# Fitting a nanobody around a proline

A proline in a helix sits at the heart of this binding site, with a histidine on one side and a methionine on the other. It belongs to the target, a gamma-glutamylcyclotransferase family protein from Cyclobacterium. Every structure and binding effect here is computed, not measured.

Target: MAAVGNLFVYGTLRKGFSHPMAKILEERCQYLGTGTIQGRLFDRGPYPVAVLSPDPEHFVHGDVYALSTEERMLALMDDYEGVGEWLKTGVRFERKQIRVVLADGSRTTAWAYLHSGYTDHFVPIPGGDYLAFKRR

Starting nanobody: QVQLVESGGGLVQAGGSLRLSCAASGYTVSTNAMGWYRQAPGKERELVAGIVGSYGILYYADSVKGRFTISRDNAKNTVYLQMNSLKPEDTAVYYCAAWSRRRPTADYWGQGTQVTVSS

Here is the predicted structure of the unmutated complex.
């Protein structure tokens, strides 16, 4: 069987950052384009976090990669993201499978690293677009 | 406080080799992303090599693949760049860089070490 499915990245691993892990994704995975999920994006200072949202007006923008080229890439991503650990910023990432709407309007499923907890005290990123937020 | 201390730069003839070292303090090299950038006169700063996570996933820019090797020694908390088959176009200031987890740009930088490759 081929590799694990798709990956949605919405933060510091988005296409265009010079971070080594972002470069590794660009080099070793097939880029499928931009996409959105129904969710909210929050600024935690060092990096953003996303959660899913029941509100259809809430979107998070990201990049989508097919992981079919490396079956171990999810294990490497879990290691990089620190899945299941509480971070100093009050964030705990979990890997979840989510529905993504691609730029052409088509739908797919992808893995994403989402915050597992309350966001009541987090600062929202308007428009749910980390690249736009960082350009300002 | 995080400090990155580079060493190993210098003048070398084309075809030669150099090994750069980046000793870290206040930052654990084995669990985060680290890399080497270079900046030649009149050019933008370029990520040359990176090492990521506990598995040590490697990245190399196309211009150095097969010639440069990034590695780390966890016991010495040090990252290395072995540069072989050096060319005049490798002449640049080389910077060690480290990321705090998930930051989009490197948070910590060394002072830079000059590498000059003469023909």
């Amino acid at each position: 069987m081929a590799a694990v499915g798709n990956l949605f990245v919405y933060g510091t691993l988005r296409k265009g950052f010079s971070h080594p892990m972002a470069k590794i994704l660009e080099e070793r995975c097939q880029y499928l384009g931009t996409g959105t999920i129904q969710g909210r994006l929050f600024d935690r200072g060092p990096y953003p976090v996303a959660v899913l949202s029941p509100d259809p007006e809430h979107f998070v923008h990201g990049d989508v990669y097919a992981l079919s080229t490396e079956e171990r890439m999810l294990a490497l991503m879990d290691d990089y993201e620190g899945v299941g650990e509480w971070l100093k910023t009050g964030v705990r990432f979990e890997r979840k499978q989510i529905r993504v709407v691609l730029a052409d309007g088509s739908r797919t499923t992808a893995w994403a690293y989402l915050h597992s907890g309350y966001t009541d005290h987090f600062v929202p990123i308007p428009g749910g677009d980390y690249l736009a937020f960082k350009r300002r | 406080q995080v400090q990155l201390v580079e060493s190993g730069g210098g003048l070398v003839q084309a075809g030669g080799s150099l090994r750069l070292s980046c000793a870290a303090s206040g930052y654990t090299v084995s669990t985060n992303a680290m890399g080497w950038y270079r900046q030649a006169p009149g050019k933008e700063r370029e990520l040359v090599a990176g090492i990521v996570g506990s598995y040590g996933i490697l990245y190399y820019a196309d211009s150095v693949k097969g010639r440069f090797t990034i590695s780390r020694d966890n016991a010495k908390n040090t990252v290395y760049l072995q540069m072989n088959s050096l060319k005049p176009e490798d002449t640049a200031v080389y910077y060690c860089a480290a990321w705090s987890r998930r930051r989009p740009t490197a948070d910590y930088w060394g002072q830079g070490t000059q590498v000059t490759v003469s023909s």

Numbering runs sequentially along each chain, not by an antibody scheme. Mutated residues are always the binder's, and the residues they touch are the target's. Each mutant builds on the running best, initially the starting nanobody, and only improvements carry forward.

## Valine in place of Ala33, glycine in place of Arg102

Ala33 grazes His19 and Pro20, while Arg102 salt-bridges Glu81 and lies against Tyr47 and Phe93. Against the running best, the predicted outcome is a wash. Val33 meets His19, Pro20 and Tyr80, but Gly102 keeps only a backbone hydrogen bond to Thr12, so the effects may cancel.

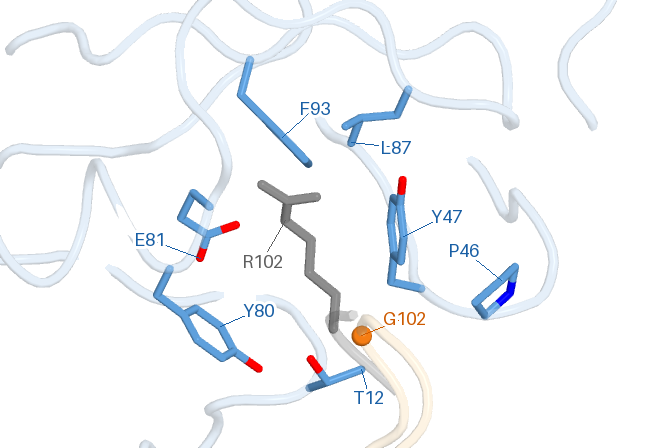
Glycine (orange) in place of Arg102 (gray), near target Thr12, Tyr47 and Glu81 (blue). Here and below, any dashes link polar atoms that lie close in one sampled model; a bond that most other predictions lack is treated as absent in the text.

## Methionine in place of both Tyr55 and Arg103

Tyr55 rests on Leu76 and Asp79, and Arg103 on Pro46. The change is modelled as affinity-neutral. Met55 shifts to Arg72, Ala75 and Leu76, and Met103 still covers Pro46, a contact that apparently needs no charge.

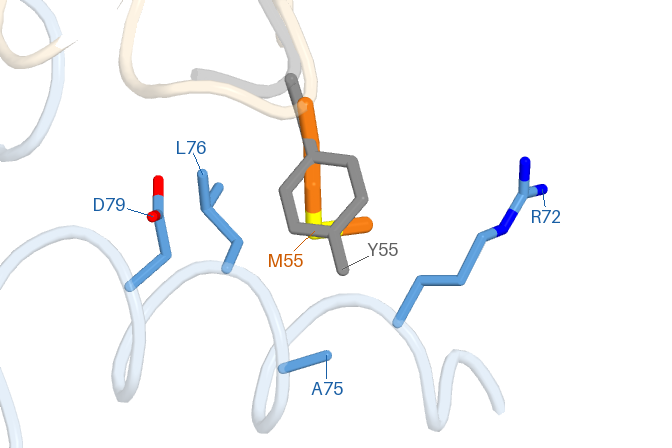
Methionine in place of Tyr55, near target Arg72, Ala75 and Leu76.

## Valine in place of Tyr55, histidine in place of Pro104

Tyr55 spans Leu76 and Asp79, and Pro104 sits against Thr12 and Phe17. In a word, the prediction is worse. Val55 reaches only Leu76, and His104 leaves Thr12 while hydrogen-bonding to Pro46 and Lys134. The new bonds probably fail to repay the lost packing.

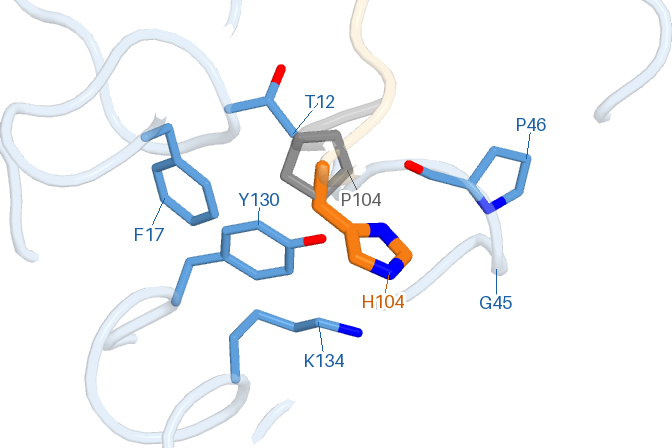
Histidine in place of Pro104, near target Phe17, Pro46 and Lys134.

## Arginine in place of Tyr59, histidine in place of Arg103

Tyr59 lies along Lys23 and Ile24, and Arg103 touches Pro46. This mutant is expected to bind about as strongly as the running best. His103 adds Tyr47. Arg59 gains a salt bridge to Glu27 as the binder's Lys65 loses its own, plausibly an even trade.

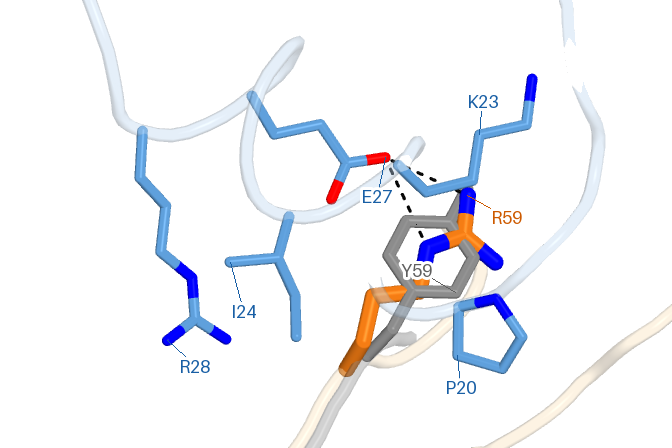
Arginine in place of Tyr59, near target Lys23, Ile24 and Glu27.

## Arginine in place of Gly53, glutamine in place of Pro104

Gly53 brushes Asp79, and Pro104 contacts Thr12 and Phe17. The computed outcome is a large loss. The binder cannot be placed reliably on the target, so no contacts explain it. Arginine may simply not fit where glycine does.

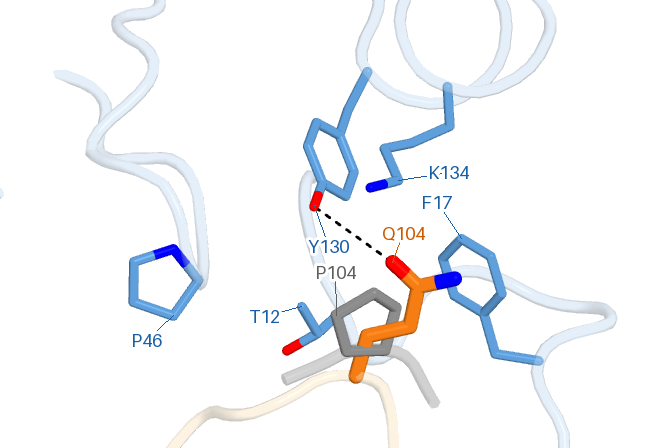
Glutamine in place of Pro104, shown with target Thr12 and Phe17.

## Threonine in place of Ile57, lysine in place of Tyr59

Ile57 nestles among Met21, Ile24 and Leu76, while Tyr59 covers Lys23 and Ile24. The pair is predicted to reduce affinity. Lys59 gains a salt bridge to Glu27, but Thr57 loses Met21, and its hydroxyl likely suits this greasy patch poorly.

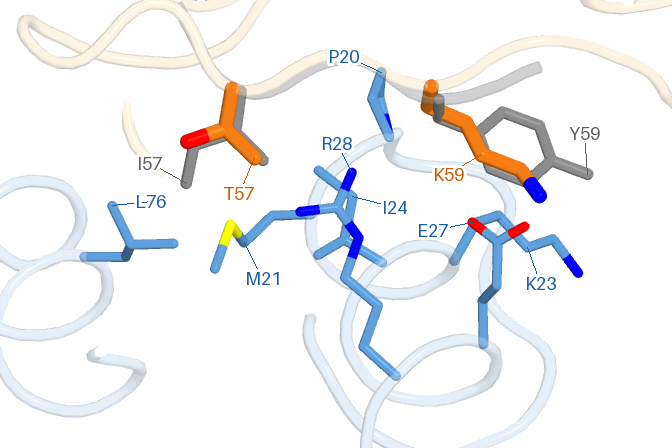
Threonine in place of Ile57 and lysine in place of Tyr59, near target Met21, Ile24 and Glu27.

## Alanine in place of Ser54, leucine in place of Tyr59

Ser54 hydrogen-bonds to Asp79 through both backbone and side chain, and Tyr59 leans on Lys23 and Ile24. The modelled verdict is worse. Leu59 trades Ile24 for Pro20 and Glu27. Ala54 loses both bonds to Asp79, a likely contributor.

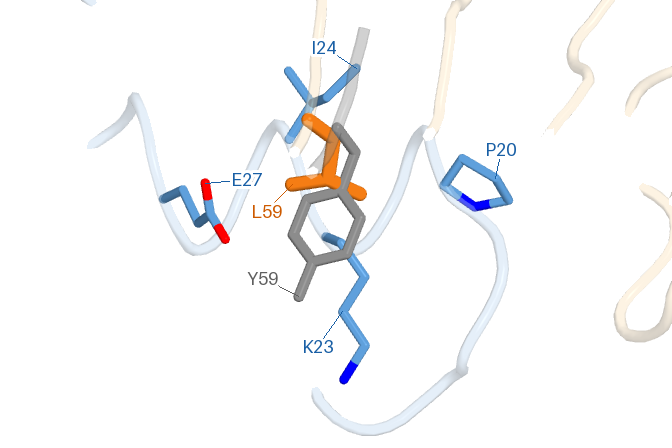
Leucine in place of Tyr59, near target Pro20, Lys23 and Glu27.

## Arginine in place of Ser54, leucine in place of Pro104

Ser54 bonds to Asp79, and Pro104 meets Thr12 and Phe17. This mutant is expected to bind more strongly, and it becomes the running best. Arg54 keeps the backbone bond and adds a salt bridge to Asp79, while Leu104 holds both old partners and reaches Lys134. Charge pairing and extra nonpolar surface may both help.

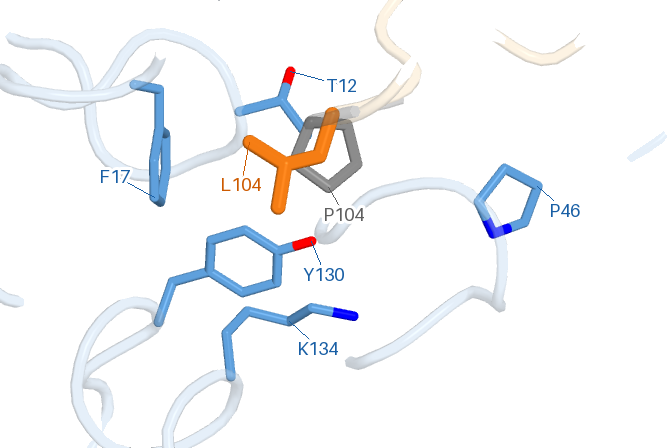
Leucine in place of Pro104, near target Thr12, Phe17 and Lys134.

## Valine in place of Ala33, threonine in place of Leu58

Ala33 scarcely reaches His19, and Leu58 bonds to Arg28 through its backbone. The predicted outcome is a gain, and both mutations stay. Val33 fills out against His19, Pro20 and Tyr80, while Thr58 preserves the backbone bond. Valine looks the likelier contributor, though it is never tested alone.

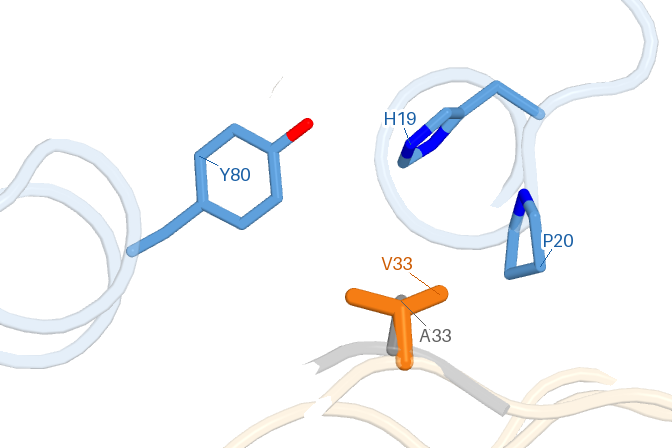
Valine in place of Ala33, near target His19, Pro20 and Tyr80.

## Lysine in place of Tyr59, methionine in place of Arg102

Tyr59 touches Lys23 and Ile24, and Arg102 pairs with Glu81 amid Tyr47, Tyr80, Leu87 and Phe93. Modelled affinity falls sharply. Lys59 bridges to Glu27, while Met102 keeps most of the packing but loses its salt bridge. Covering Glu81 without a polar partner may cost more than leaving it open, as glycine does, and lysine may share the blame.

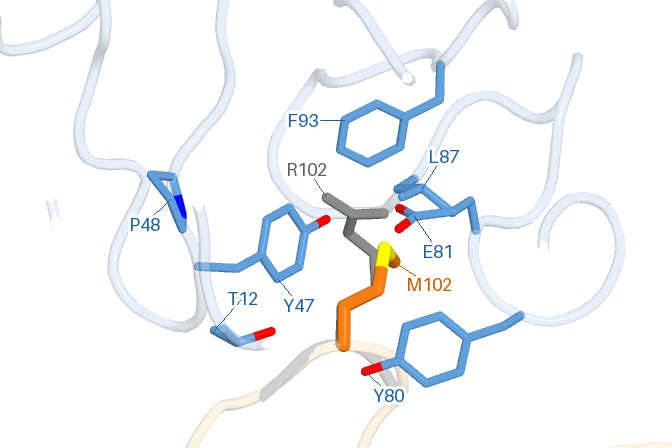
Methionine in place of Arg102, near target Tyr47, Glu81 and Phe93.

## Leucine in place of Gly50, histidine in place of Arg103

Gly50 skims Pro20, while Arg103 touches Pro46 and bonds to His19 through its backbone. In short, the prediction is worse. His103 adds Tyr47. Leu50 presses on Pro20, but the binder's Leu47 and Val52 lose that proline, which suggests crowding.

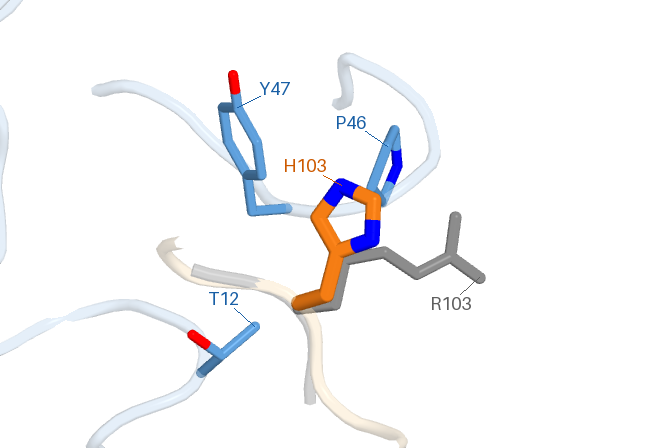
Histidine in place of Arg103, near target Pro46 and Tyr47.

## Aspartate in place of Gly53, tyrosine in place of Arg54

Gly53 grazes Asp79, the salt-bridge partner of Arg54. This mutant is computed to bind less strongly than the running best. Asp53 touches Leu76, and Tyr54 finds no lasting contact. The binder's Arg101 takes over the bridge, but adding negative charge near Asp79 is probably unfavorable.

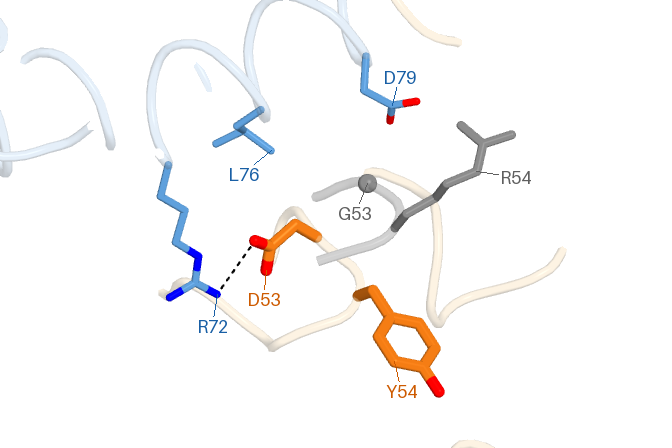
Aspartate in place of Gly53 and tyrosine in place of Arg54, near target Leu76 and Asp79.

## Histidine in place of Arg103, proline in place of Ala106

Arg103 contacts His19 and Pro46, while Ala106 has no consistent partner. The modelled outcome is a gain, and both mutations carry forward. His103 again adds Tyr47. Pro106 stays off the target but might stiffen the CDR3 loop. Earlier His103 mutants show no gain, so histidine cannot take sole credit.

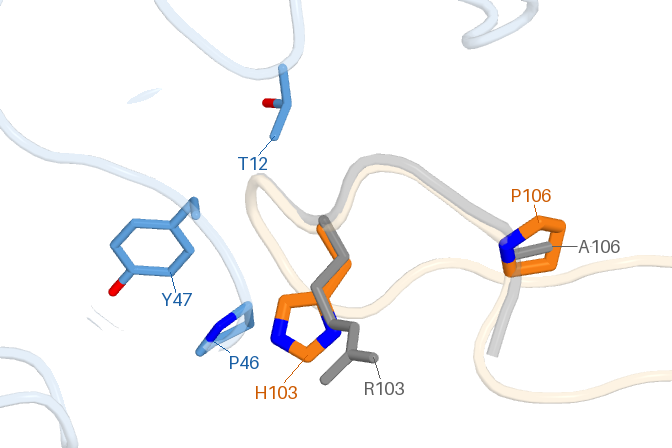
Histidine in place of Arg103 and proline in place of Ala106, shown with target Pro46 and Tyr47.

## Alanine in place of Val52, isoleucine in place of Leu104

Val52 fits against Pro20, Met21 and Ile24, and Leu104 against Thr12 and Phe17. The change lowers predicted affinity. Ile104 keeps both partners, but Ala52 hardly reaches the surface, and the binder's Arg54 and Tyr55 shed contacts too. An underfilled hydrophobic patch is the likely cause.

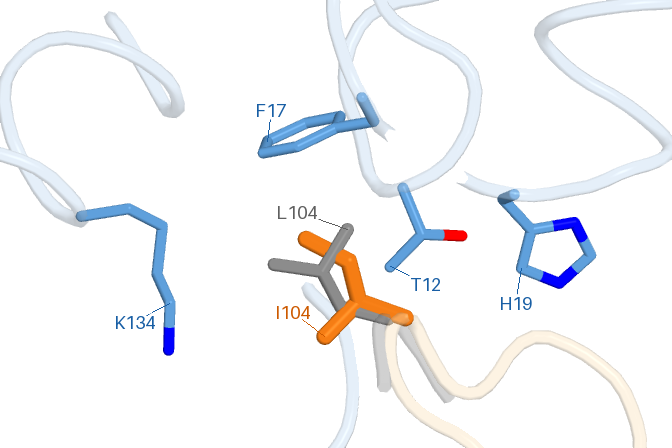
Isoleucine in place of Leu104, near target Thr12 and Phe17.

## Lysine in place of Tyr59, asparagine in place of Leu104

Tyr59 covers Lys23 and Ile24, and Leu104 covers Thr12 and Phe17. The computed verdict is far worse. Lys59 adds Glu27 without a salt bridge. Asn104 bonds to the backbone of Ser18 and His19, while the binder's His103 loses its His19 bond. A polar amide is probably a poor neighbor for Phe17.

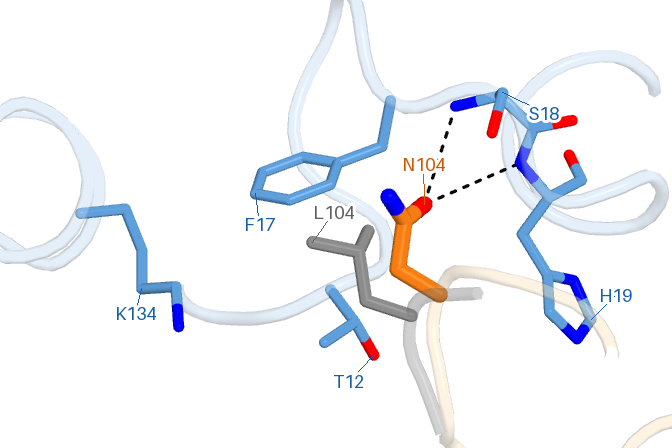
Asparagine in place of Leu104, near target Phe17, Ser18 and His19.

## Phenylalanine in place of Tyr55, isoleucine in place of Arg101

Tyr55 now rests on Ala75 and Leu76, while Arg101 touches Tyr80 and salt-bridges Glu85. Expected binding is about as strong as the running best's. Phe55 adds Asp79, and Ile101 only brushes Tyr47 and Tyr80. The hydroxyl and the bridge seem dispensable, unless the effects offset.

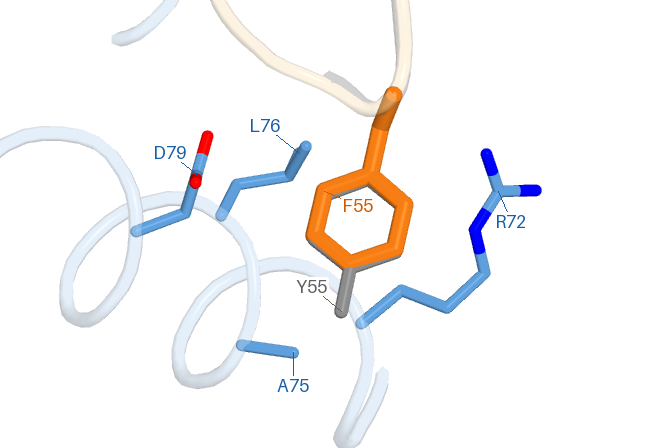
Phenylalanine in place of Tyr55, near target Ala75, Leu76 and Asp79.

## Valine in place of Tyr59, histidine in place of Arg102

Tyr59 sits on Lys23 and Ile24, and Arg102 pairs with Glu81 beside Tyr47 and Phe93. The predicted outcome is a wash. Val59 keeps both partners and adds Pro20. His102 retains the aromatic neighbors and hydrogen-bonds to Glu81, which may stand in for the salt bridge.

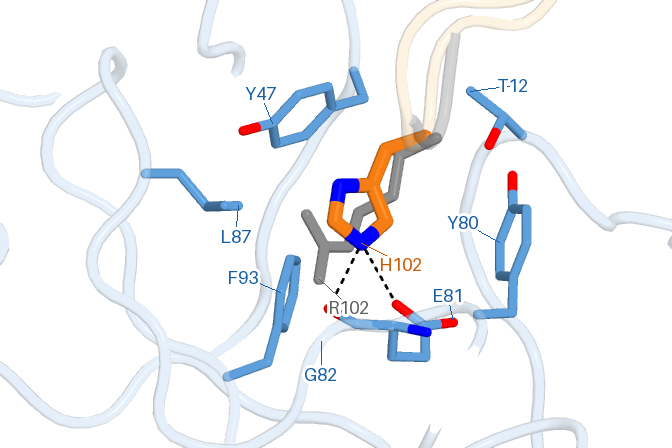
Histidine in place of Arg102, near target Tyr47, Glu81 and Phe93.

## What this target wants

The best design carries Val33, Arg54, Thr58, His103, Leu104 and Pro106, and is predicted to bind far better than the start.

Final nanobody: QVQLVESGGGLVQAGGSLRLSCAASGYTVSTNVMGWYRQAPGKERELVAGIVGRYGITYYADSVKGRFTISRDNAKNTVYLQMNSLKPEDTAVYYCAAWSRRHLTPDYWGQGTQVTVSS

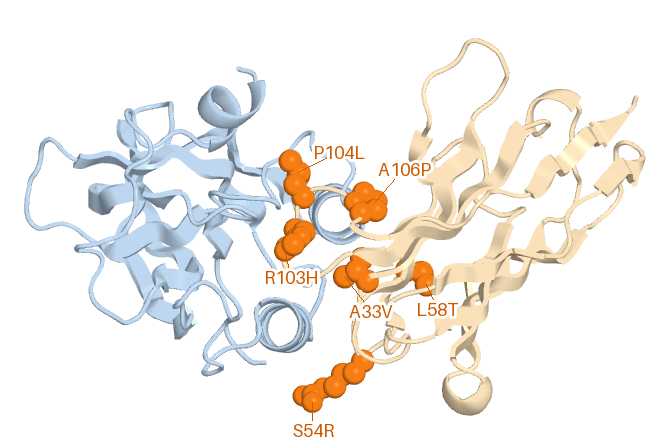
The final complex, with the target pale blue, the binder pale orange and the mutated side chains as orange spheres.

The mutations all come in pairs, so single-position lessons are inferences. The predictions favor snug nonpolar packing around the target's Pro20, Ile24 and Leu76, supplied by the binder's Val33, Leu47, Val52, Ile57 and Trp99, with an aromatic ring at 55. They also favor leucine at 104 against the target's Phe17, and histidine at 103 against Pro46 and Tyr47 when proline accompanies it at 106.

The target's acids appear to want polar partners: arginine at 54 for Asp79, and arginine or histidine at 102 for Glu81.

On the binder, the predictions argue against enlarging Gly50 or Gly53, shrinking Val52, and putting polar side chains at 57 or 104. Lysine at 59 also appears only in losing mutants, even when it makes a salt bridge.